A largely nonpolar protein surface offers a binder plenty to bury but few charges to steer by, so a partner has to fit its shape without stranding polar groups away from water. The site considered here, on an Fe(2+)-trafficking protein from Acidobacteriota, posed that problem with helices rich in aliphatic and aromatic side chains, flanked by loops containing proline. The binder was a nanobody of 117 residues. All structures and binding effects described here were computed, and however plausible, none was measured.

Target sequence: MEDIGCSRCGVAPFTRLERAPLPGPVGEKVRERVCPACWREWLGMQVRVINEYRLVPAEPQQYEYLLAQMKAFLNLKDD

Starting nanobody: QVQLVESGGGLVQAGGSLRLSCAASGITLDERINAWYRQDPGKQRALVARINLYGDTLYDDSVKGRFTISRDNAKNTVHLQMNSLKPEDTAVYYCNAFDLGYMAPYWGQGTQVTVSS

Here is the predicted structure of the unmutated complex.
């Protein structure tokens, strides 16, 4: 099976995360398209985004903002 | 299984103090963003206070100077010290933790705080 490279760094092939790293269809897309190294880079960046913008991610509007930042960082396009 | 359990609510007179506690199991709070929310009947939950991974805090303007959020890593608890309480602080208070790795919130069951005039 020929792998599409990681959406962010382009590495191919890559071992996928064992499970979707967040809930819902977006989590399945991350598992499919993003290598573990780039996911770990997002986890570090997530902390910076939350601190810089003083996000309260449990607030639905701010959660959507955080997801949008994740998609931009990981180069995930809309379906 | 992740569980957040609030305690410390109750009835108090205006000007009084309460200390809310939230004990976590199944997760470690120091790896999360922790918050207290409160909810008046018929309204949405509103942020009261937040503490991030580095210990930086954020407070709603209505509670600044009166409430203090803190985290005890050894006990895996988060607290809300509420001083100079007003009747307007009457609400159900909810403990919240945001799991950065899973990008999802966890909520406690809520504890009632009632401030009489």
């Amino acid at each position: 099976m020929e792998d599409i490279g990681c959406s962010r760094c382009g590495v191919a092939p890559f071992t996928r995360l064992e499970r979707a790293p967040l809930p819902g269809p977006v989590g399945e897309k991350v598992r499919e398209r993003v290598c573990p190294a780039c996911w770990r880079e997002w986890l570090g960046m997530q902390v910076r985004v939350i601190n810089e913008y003083r996000l309260v991610p449990a607030e639905p509007q701010q959660y959507e903002y955080l997801l949008a930042q994740m998609k931009a960082f990981l180069n995930l396009k809309d379906d | 299984q992740v569980q957040l359990v609030e305690s410390g609510g109750g009835l108090v007179q205006a000007g009084g103090s309460l200390r809310l506690s939230c004990a976590a199991s199944g997760i470690t709070l120091d790896e999360r963003i922790n918050a207290w929310y409160r909810q008046d009947p018929g309204k949405q939950r509103a942020l009261v206070a937040r503490i991030n991974l580095y210990g930086d805090t954020l407070y709603d303007d209505s509670v600044k100077g009166r409430f203090t959020i803190s985290r005890d890593n050894a006990k895996n608890t988060v607290h809300l010290q509420m001083n100079s309480l007003k009747p307007e602080d009457t609400a159900v208070y909810y403990c919240n933790a945001f799991d950065l790795g899973y990008m999802a919130p966890y909520w406690g069951q809520g504890t009632q705080v009632t401030v009489s005039s």

Residues are numbered sequentially along each chain, without an antibody numbering scheme. Each variant was compared with its parent, the best design at that point. The starting nanobody, which served as the first parent, had no reliably modelled position on the target.

The substitution A104N, in the binder's CDR3, was predicted to be damaging. It replaced a methyl group with a larger, polar amide, which is costly to bury without a hydrogen-bonding partner. Neither parent nor variant docked convincingly, so no particular contact could be blamed, and alanine was retained.

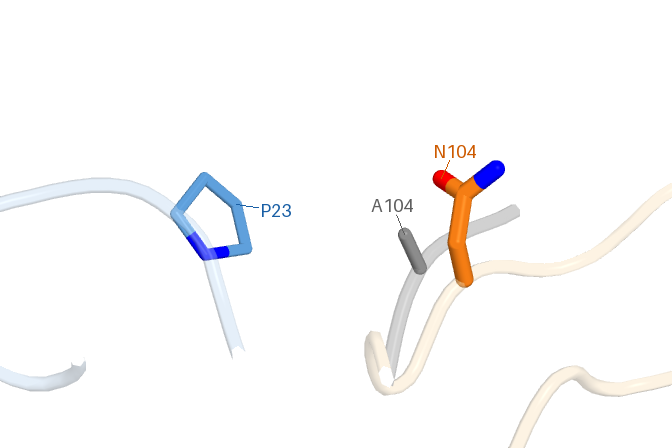
A104N beside target P23, with the old side chain in gray, the new one in orange and target residues in blue. Throughout, dashed lines are the polar contacts of just the one model drawn; only those that persist from model to model count as bonds in the text.

In CDR2, R50Y was also predicted to be damaging. A long, flexible, positively charged side chain gave way to a rigid aromatic one. The complex remained poorly defined, leaving it unclear whether the lost charge or the new shape mattered.

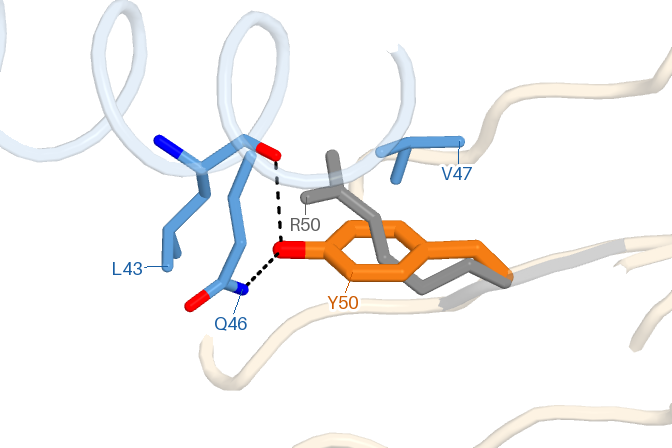
R50Y with target L43, Q46 and V47, the old binder laid onto the new pose.

Two positions along in the same loop, N52L was predicted to be tolerated. Leucine branches at the same carbon as asparagine but cannot form side-chain hydrogen bonds. This move toward nonpolar character produced no dependable contact with the target, and the parent was unchanged.

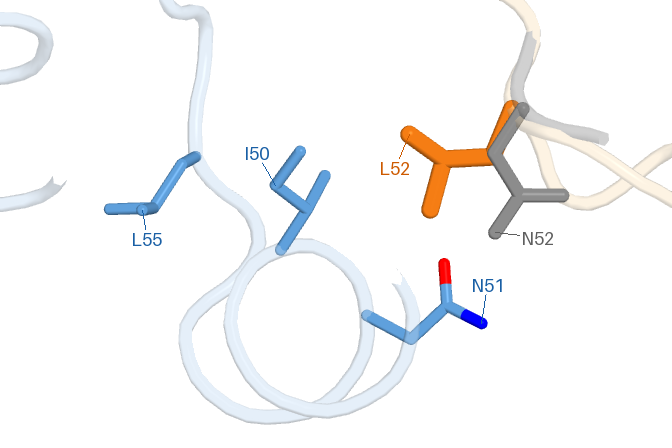
N52L shown with target I50, N51 and L55.

The prediction for F98V, in CDR3, was that it would be damaging. Valine keeps the position hydrophobic but has much less reach and surface than a phenyl ring. The loss of bulk was a possible cause, although neither model was certain enough to show what the ring might touch.

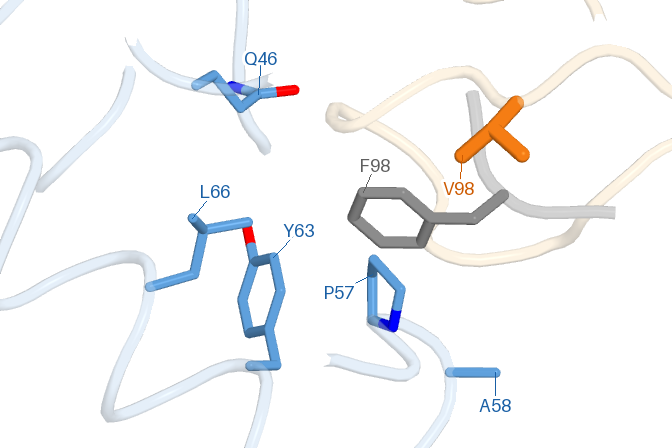
F98V among target Q46, P57, A58, Y63 and L66.

F98M, at the same position, was predicted to be damaging as well. Methionine comes closer to phenylalanine in size, but it is flexible and has no flat face. Although the binding mode was still unresolved, the two results together suggested that hydrophobicity alone was not enough at binder position 98.

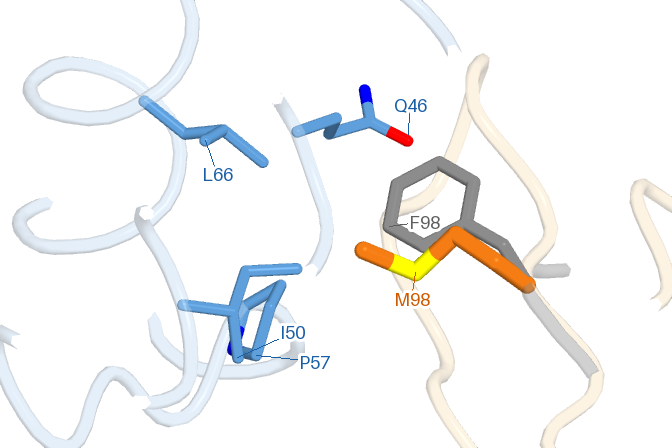
F98M with target Q46, I50, P57 and L66, after laying the old binder onto the new pose.

Further into CDR3, G101R came out as damaging in the prediction. Glycine permits backbone angles that other residues find difficult, while arginine adds both bulk and charge. Either change could have disturbed the loop, but there was no trustworthy interface with which to tell them apart.

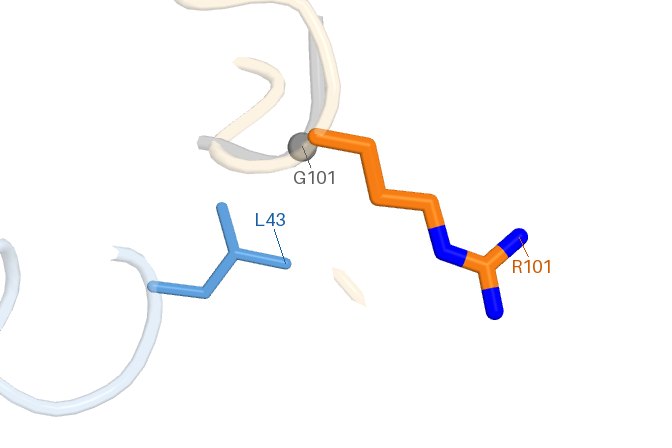
G101R next to target L43.

F98Y was predicted to be tolerated. It kept the aromatic ring of this CDR3 residue and added a hydroxyl at its tip. The nanobody still found no definite place on the target, yet the contrast with valine and methionine pointed to the ring as the useful feature. With no gain from tyrosine, phenylalanine stayed.

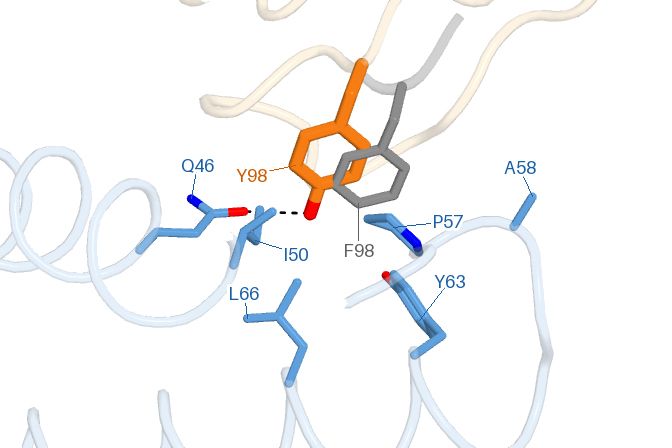
F98Y surrounded by target Q46, I50, P57, A58, Y63 and L66.

Back in CDR2, N52I was predicted to be essentially neutral. Isoleucine branches next to the backbone and restricts it more than leucine does, but it likewise left the docking uncertain. The amide of binder N52 seemed dispensable in this parent, and nonpolar replacements offered no evident benefit.

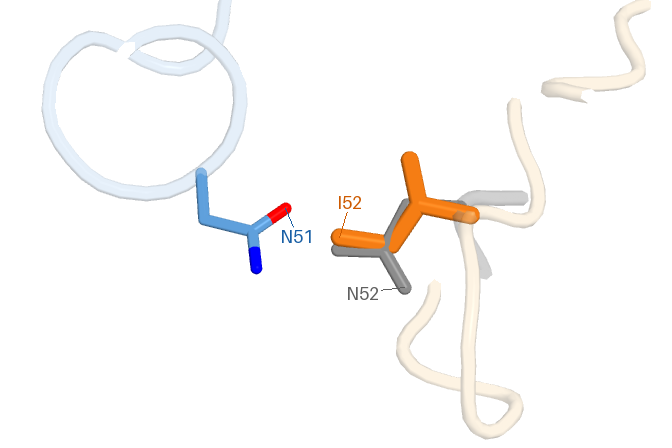
N52I alongside target N51.

For R50L, also in CDR2, the predicted effect was damaging. Both an aromatic and an aliphatic replacement had now fared worse than arginine, so its charge or its long reach may have been useful. No reliable contacts were available to support either reading.

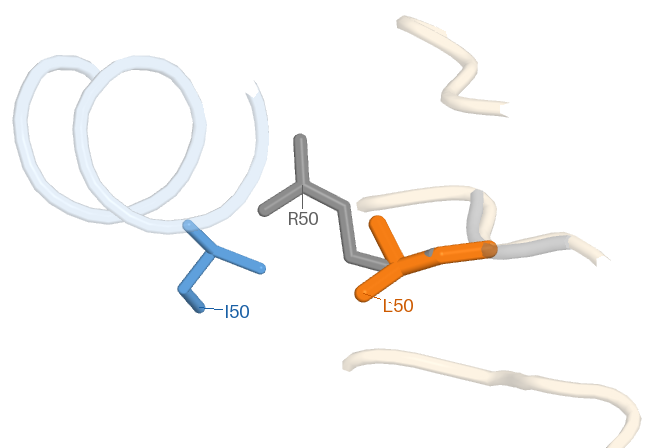
R50L and target I50, with the old binder superimposed on the new pose.

The CDR3 substitution Y102H was predicted to be tolerated. Whereas the parent's tyrosine could not be placed with confidence, the smaller, more polar histidine ring grazed the target loop at P21, L22 and P23. Such light contact brought no clear improvement, and the substitution was not carried forward.

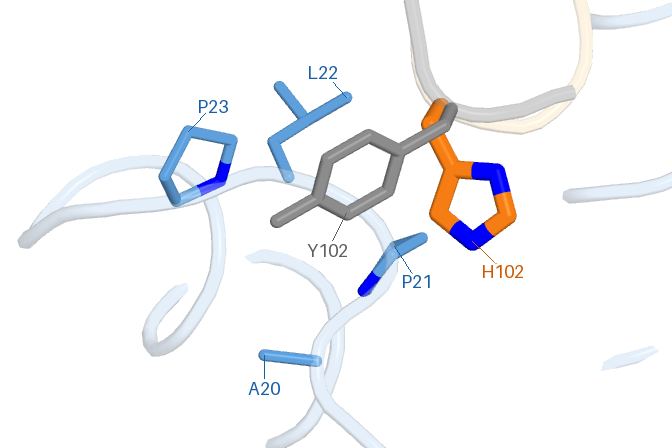
Y102H with target A20, P21, L22 and P23.

In CDR1, I33L was predicted to make little difference. The two residues are isomers, so the substitution moved a branch point while preserving size and hydrophobicity. Neither gave a well-defined complex, and isoleucine was kept.

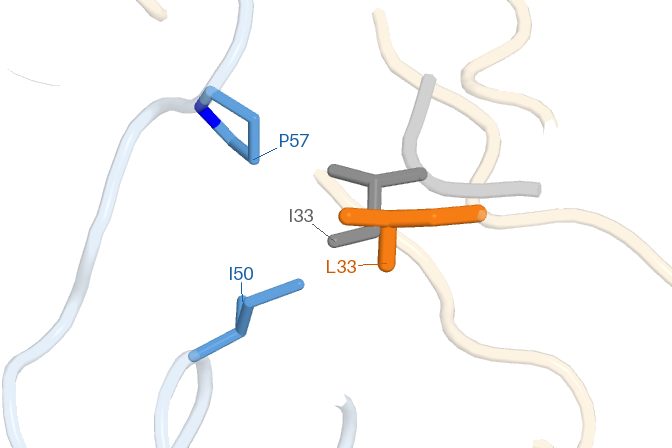
I33L near target I50 and P57.

P105N, toward the end of CDR3, was predicted to be strongly advantageous. The proline-containing parent had no settled binding mode, but in the variant N105 formed a hydrogen bond to the backbone of target P57 and rested against A58. Proline constrains its own backbone and cannot donate a hydrogen bond, whereas asparagine is more flexible and carries an amide well suited to an exposed backbone carbonyl. The new bond may have fixed the register of CDR3, or removing proline may have let the loop take a better shape; this variant could not separate the two.

The rest of the interface could now be read. Binder F98 lay against target P57, Y63 and L66, Y102 covered the P21 to P23 loop, M103 touched Y63 and L67, and L53 met V47. The P105N variant became the parent.

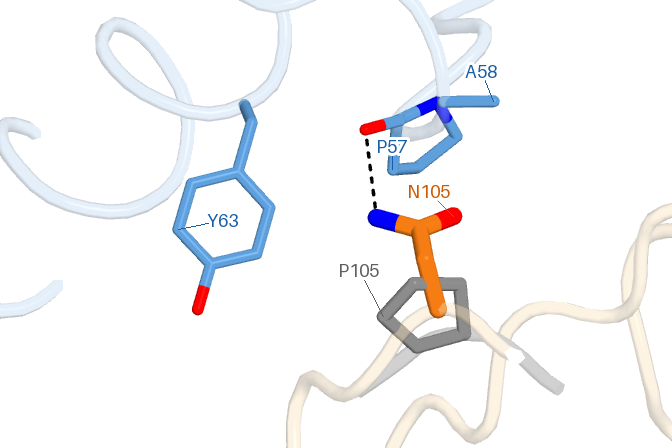
P105N with target P57, A58 and Y63.

On this parent, the CDR3 substitution F98L was predicted to be severely damaging. The phenyl ring had bridged P57, in a target loop, and the helical residues Y63 and L66. With leucine, the nanobody could no longer be placed reliably at all. Flat aromatic faces pack well against proline and tyrosine rings, and a shorter, branched side chain probably could not span the same surfaces.

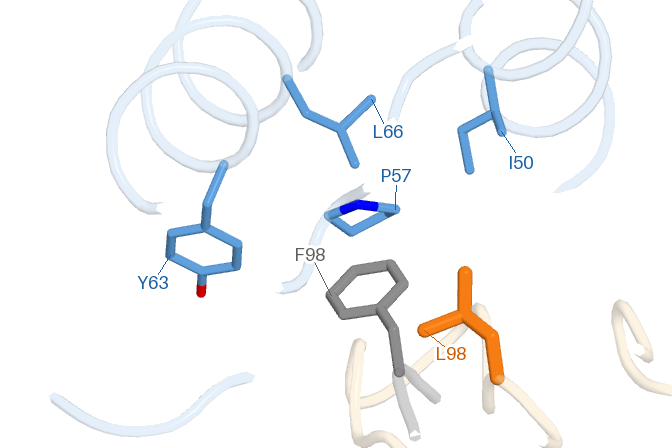
F98L among target I50, P57, Y63 and L66.

The prediction for L53Y, in CDR2, was strongly advantageous. The local contacts did not explain this, since leucine had packed against target V47 and tyrosine held no consistent contact in this model. The informative change was in CDR3, where binder M103 gave up its packing on target Y63 and L67 and gained W42, Q46 and M70.

A flexible thioether side chain can mold itself to an uneven surface of tryptophan and methionine, so the benefit may have come from a better seat for M103. How the larger CDR2 residue brought that about was unclear. This variant, carrying both P105N and L53Y, took over as the parent.

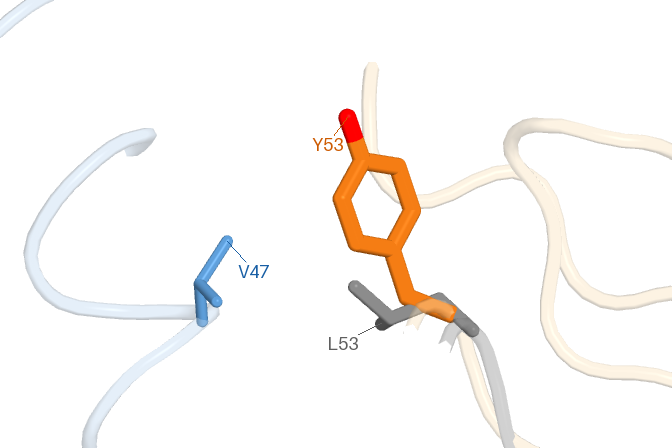
L53Y beside target V47.

F98L was tried again in the new background and was predicted to be severely damaging here too. The CDR3 phenylalanine had still been resting on target P57, Y63 and L66, and replacing it again left the complex undefined. Whatever L53Y had added, it did not appear to compensate for the missing ring.

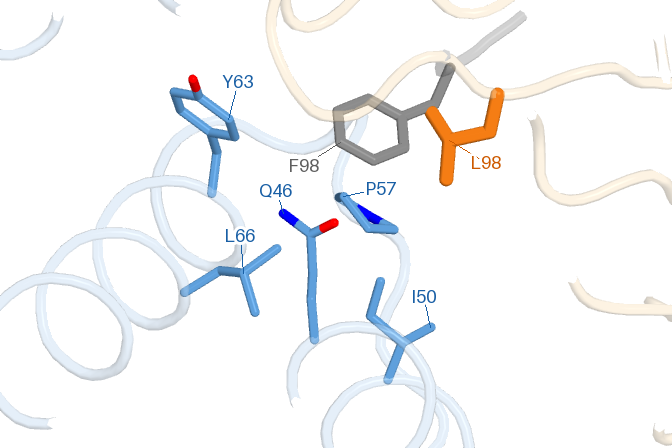
F98L in the parent carrying Y53, with target Q46, I50, P57, Y63 and L66.

With F98I, the predicted effect was also very damaging. The same packing on target P57, Y63 and L66 disappeared along with any dependable docking. Valine, methionine, leucine and isoleucine had all fallen short of their parents, and only tyrosine had matched phenylalanine, which supported the inference that this position needed an aromatic ring.

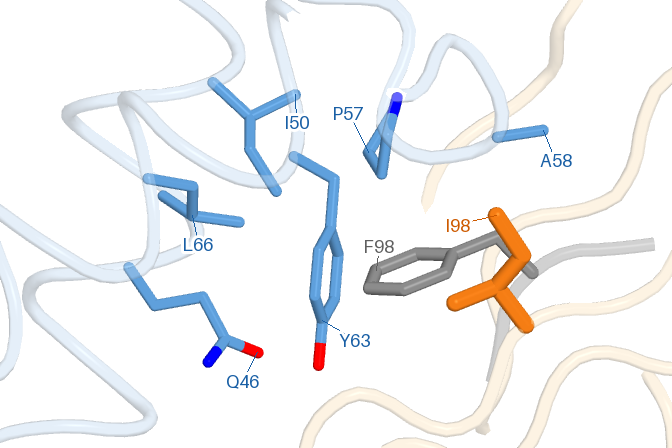
F98I with target Q46, I50, P57, A58, Y63 and L66.

Y102F, in CDR3, was predicted to be strongly damaging. Phenylalanine packed against target P21, L22 and P23 just as tyrosine had, so the contacts did not account for the loss. The only chemical difference was the hydroxyl, for which no hydrogen bond to the target had been identified. It may have helped shape the binder's loop or kept the ring's edge compatible with water. The earlier tolerance of histidine would fit a preference for a polar ring, though that comparison involved a poorly docked parent.

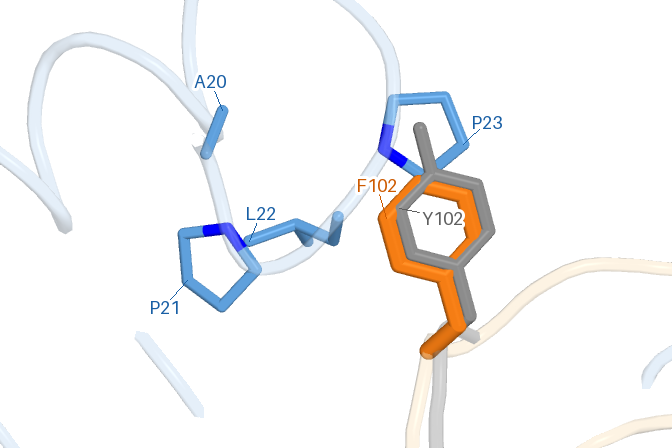
Y102F against target A20, P21, L22 and P23.

Y102I, at the same CDR3 position, was predicted to be highly damaging. Where tyrosine had lain firmly on target P21, L22 and P23, isoleucine only brushed them. The neighboring binder residue M103 also shifted, losing target Q46 and regaining L67, a partial return to its arrangement before L53Y. Removing both ring and hydroxyl thus seemed to loosen the fit on the proline-rich loop and unsettle the adjacent packing.

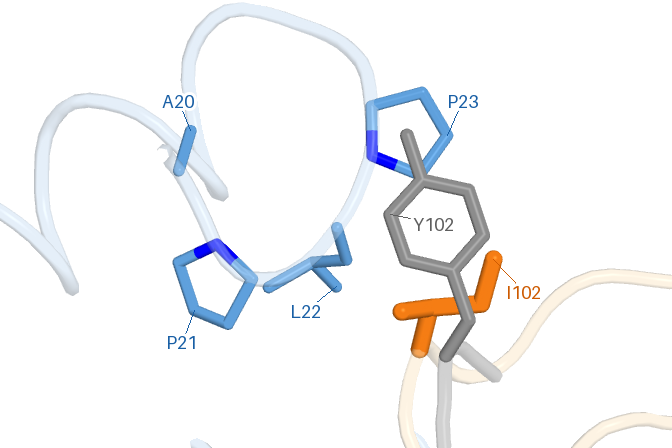
Y102I with target A20, P21, L22 and P23.

In CDR1, L29G was predicted to be advantageous, by a smaller margin than P105N or L53Y. Neither leucine nor glycine kept up any contact with the target, so the effect was presumably indirect. Glycine might have allowed CDR1 to relax into a shape that better supported the interface, but the contacts offered no evidence for this. The substitution was kept.

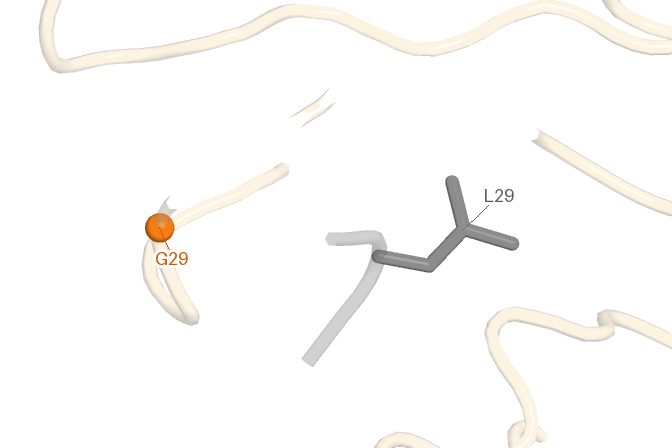
L29G, with the old binder laid onto the new pose and no target residue close enough to be drawn.

The best design overall combined P105N, L53Y and L29G. It was predicted to be far better than the starting nanobody, and its interface was modelled with confidence.

Final nanobody: QVQLVESGGGLVQAGGSLRLSCAASGITGDERINAWYRQDPGKQRALVARINYYGDTLYDDSVKGRFTISRDNAKNTVHLQMNSLKPEDTAVYYCNAFDLGYMANYWGQGTQVTVSS

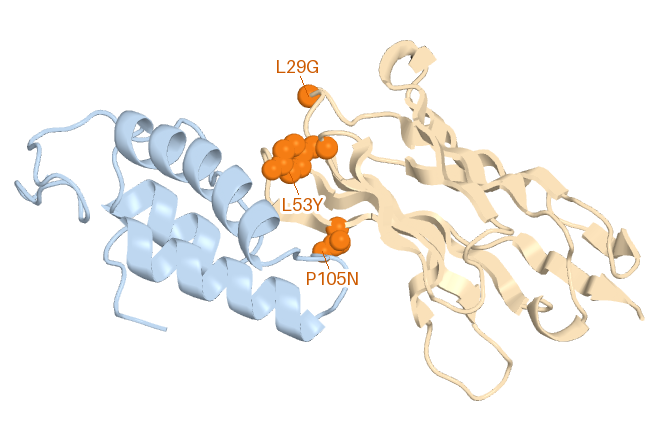
The whole final complex, with the target in pale blue, the binder in pale orange and the side chains that differ from the start as orange spheres.

In this model, CDR3 carried most of the interface. Binder F98 kept its place on target P57, Y63 and L66, while Y102 covered P21, L22 and P23, with A104 also against P23. M103 packed among target L22, W42, Q46, L66 and M70 and hydrogen-bonded through its backbone to Y63. L100 lay on target Q46 and I50, with a backbone hydrogen bond to Q46, and N105 retained its bond to the backbone of P57.

Other parts of the nanobody extended this surface. I33 met target I50 and P57, and both Y53 and Y54 rested on V47, a contact that Y53 had not held when first introduced. From the framework, Y37 packed on target A58 and E59 and hydrogen-bonded to E59, while W107 touched A58.

For this target, the predictions favored a largely hydrophobic CDR3 held in register by a few hydrogen bonds. They called for an aromatic ring at binder position 98 to bridge target P57, Y63 and L66, tyrosine at 102 over the proline-rich loop, and asparagine in place of proline at 105 to engage the P57 backbone. Leucine at 100 and methionine at 103 supplied nonpolar packing on the helices, though neither was varied. Tyrosine at 53 and glycine at 29 were preferred, apparently for indirect reasons. The changes to avoid were nonaromatic side chains at 98 and the replacement of Y102 by phenylalanine or isoleucine. On weaker evidence from the poorly docked start, the predictions also favored keeping G101 and A104 small and leaving arginine at binder position 50.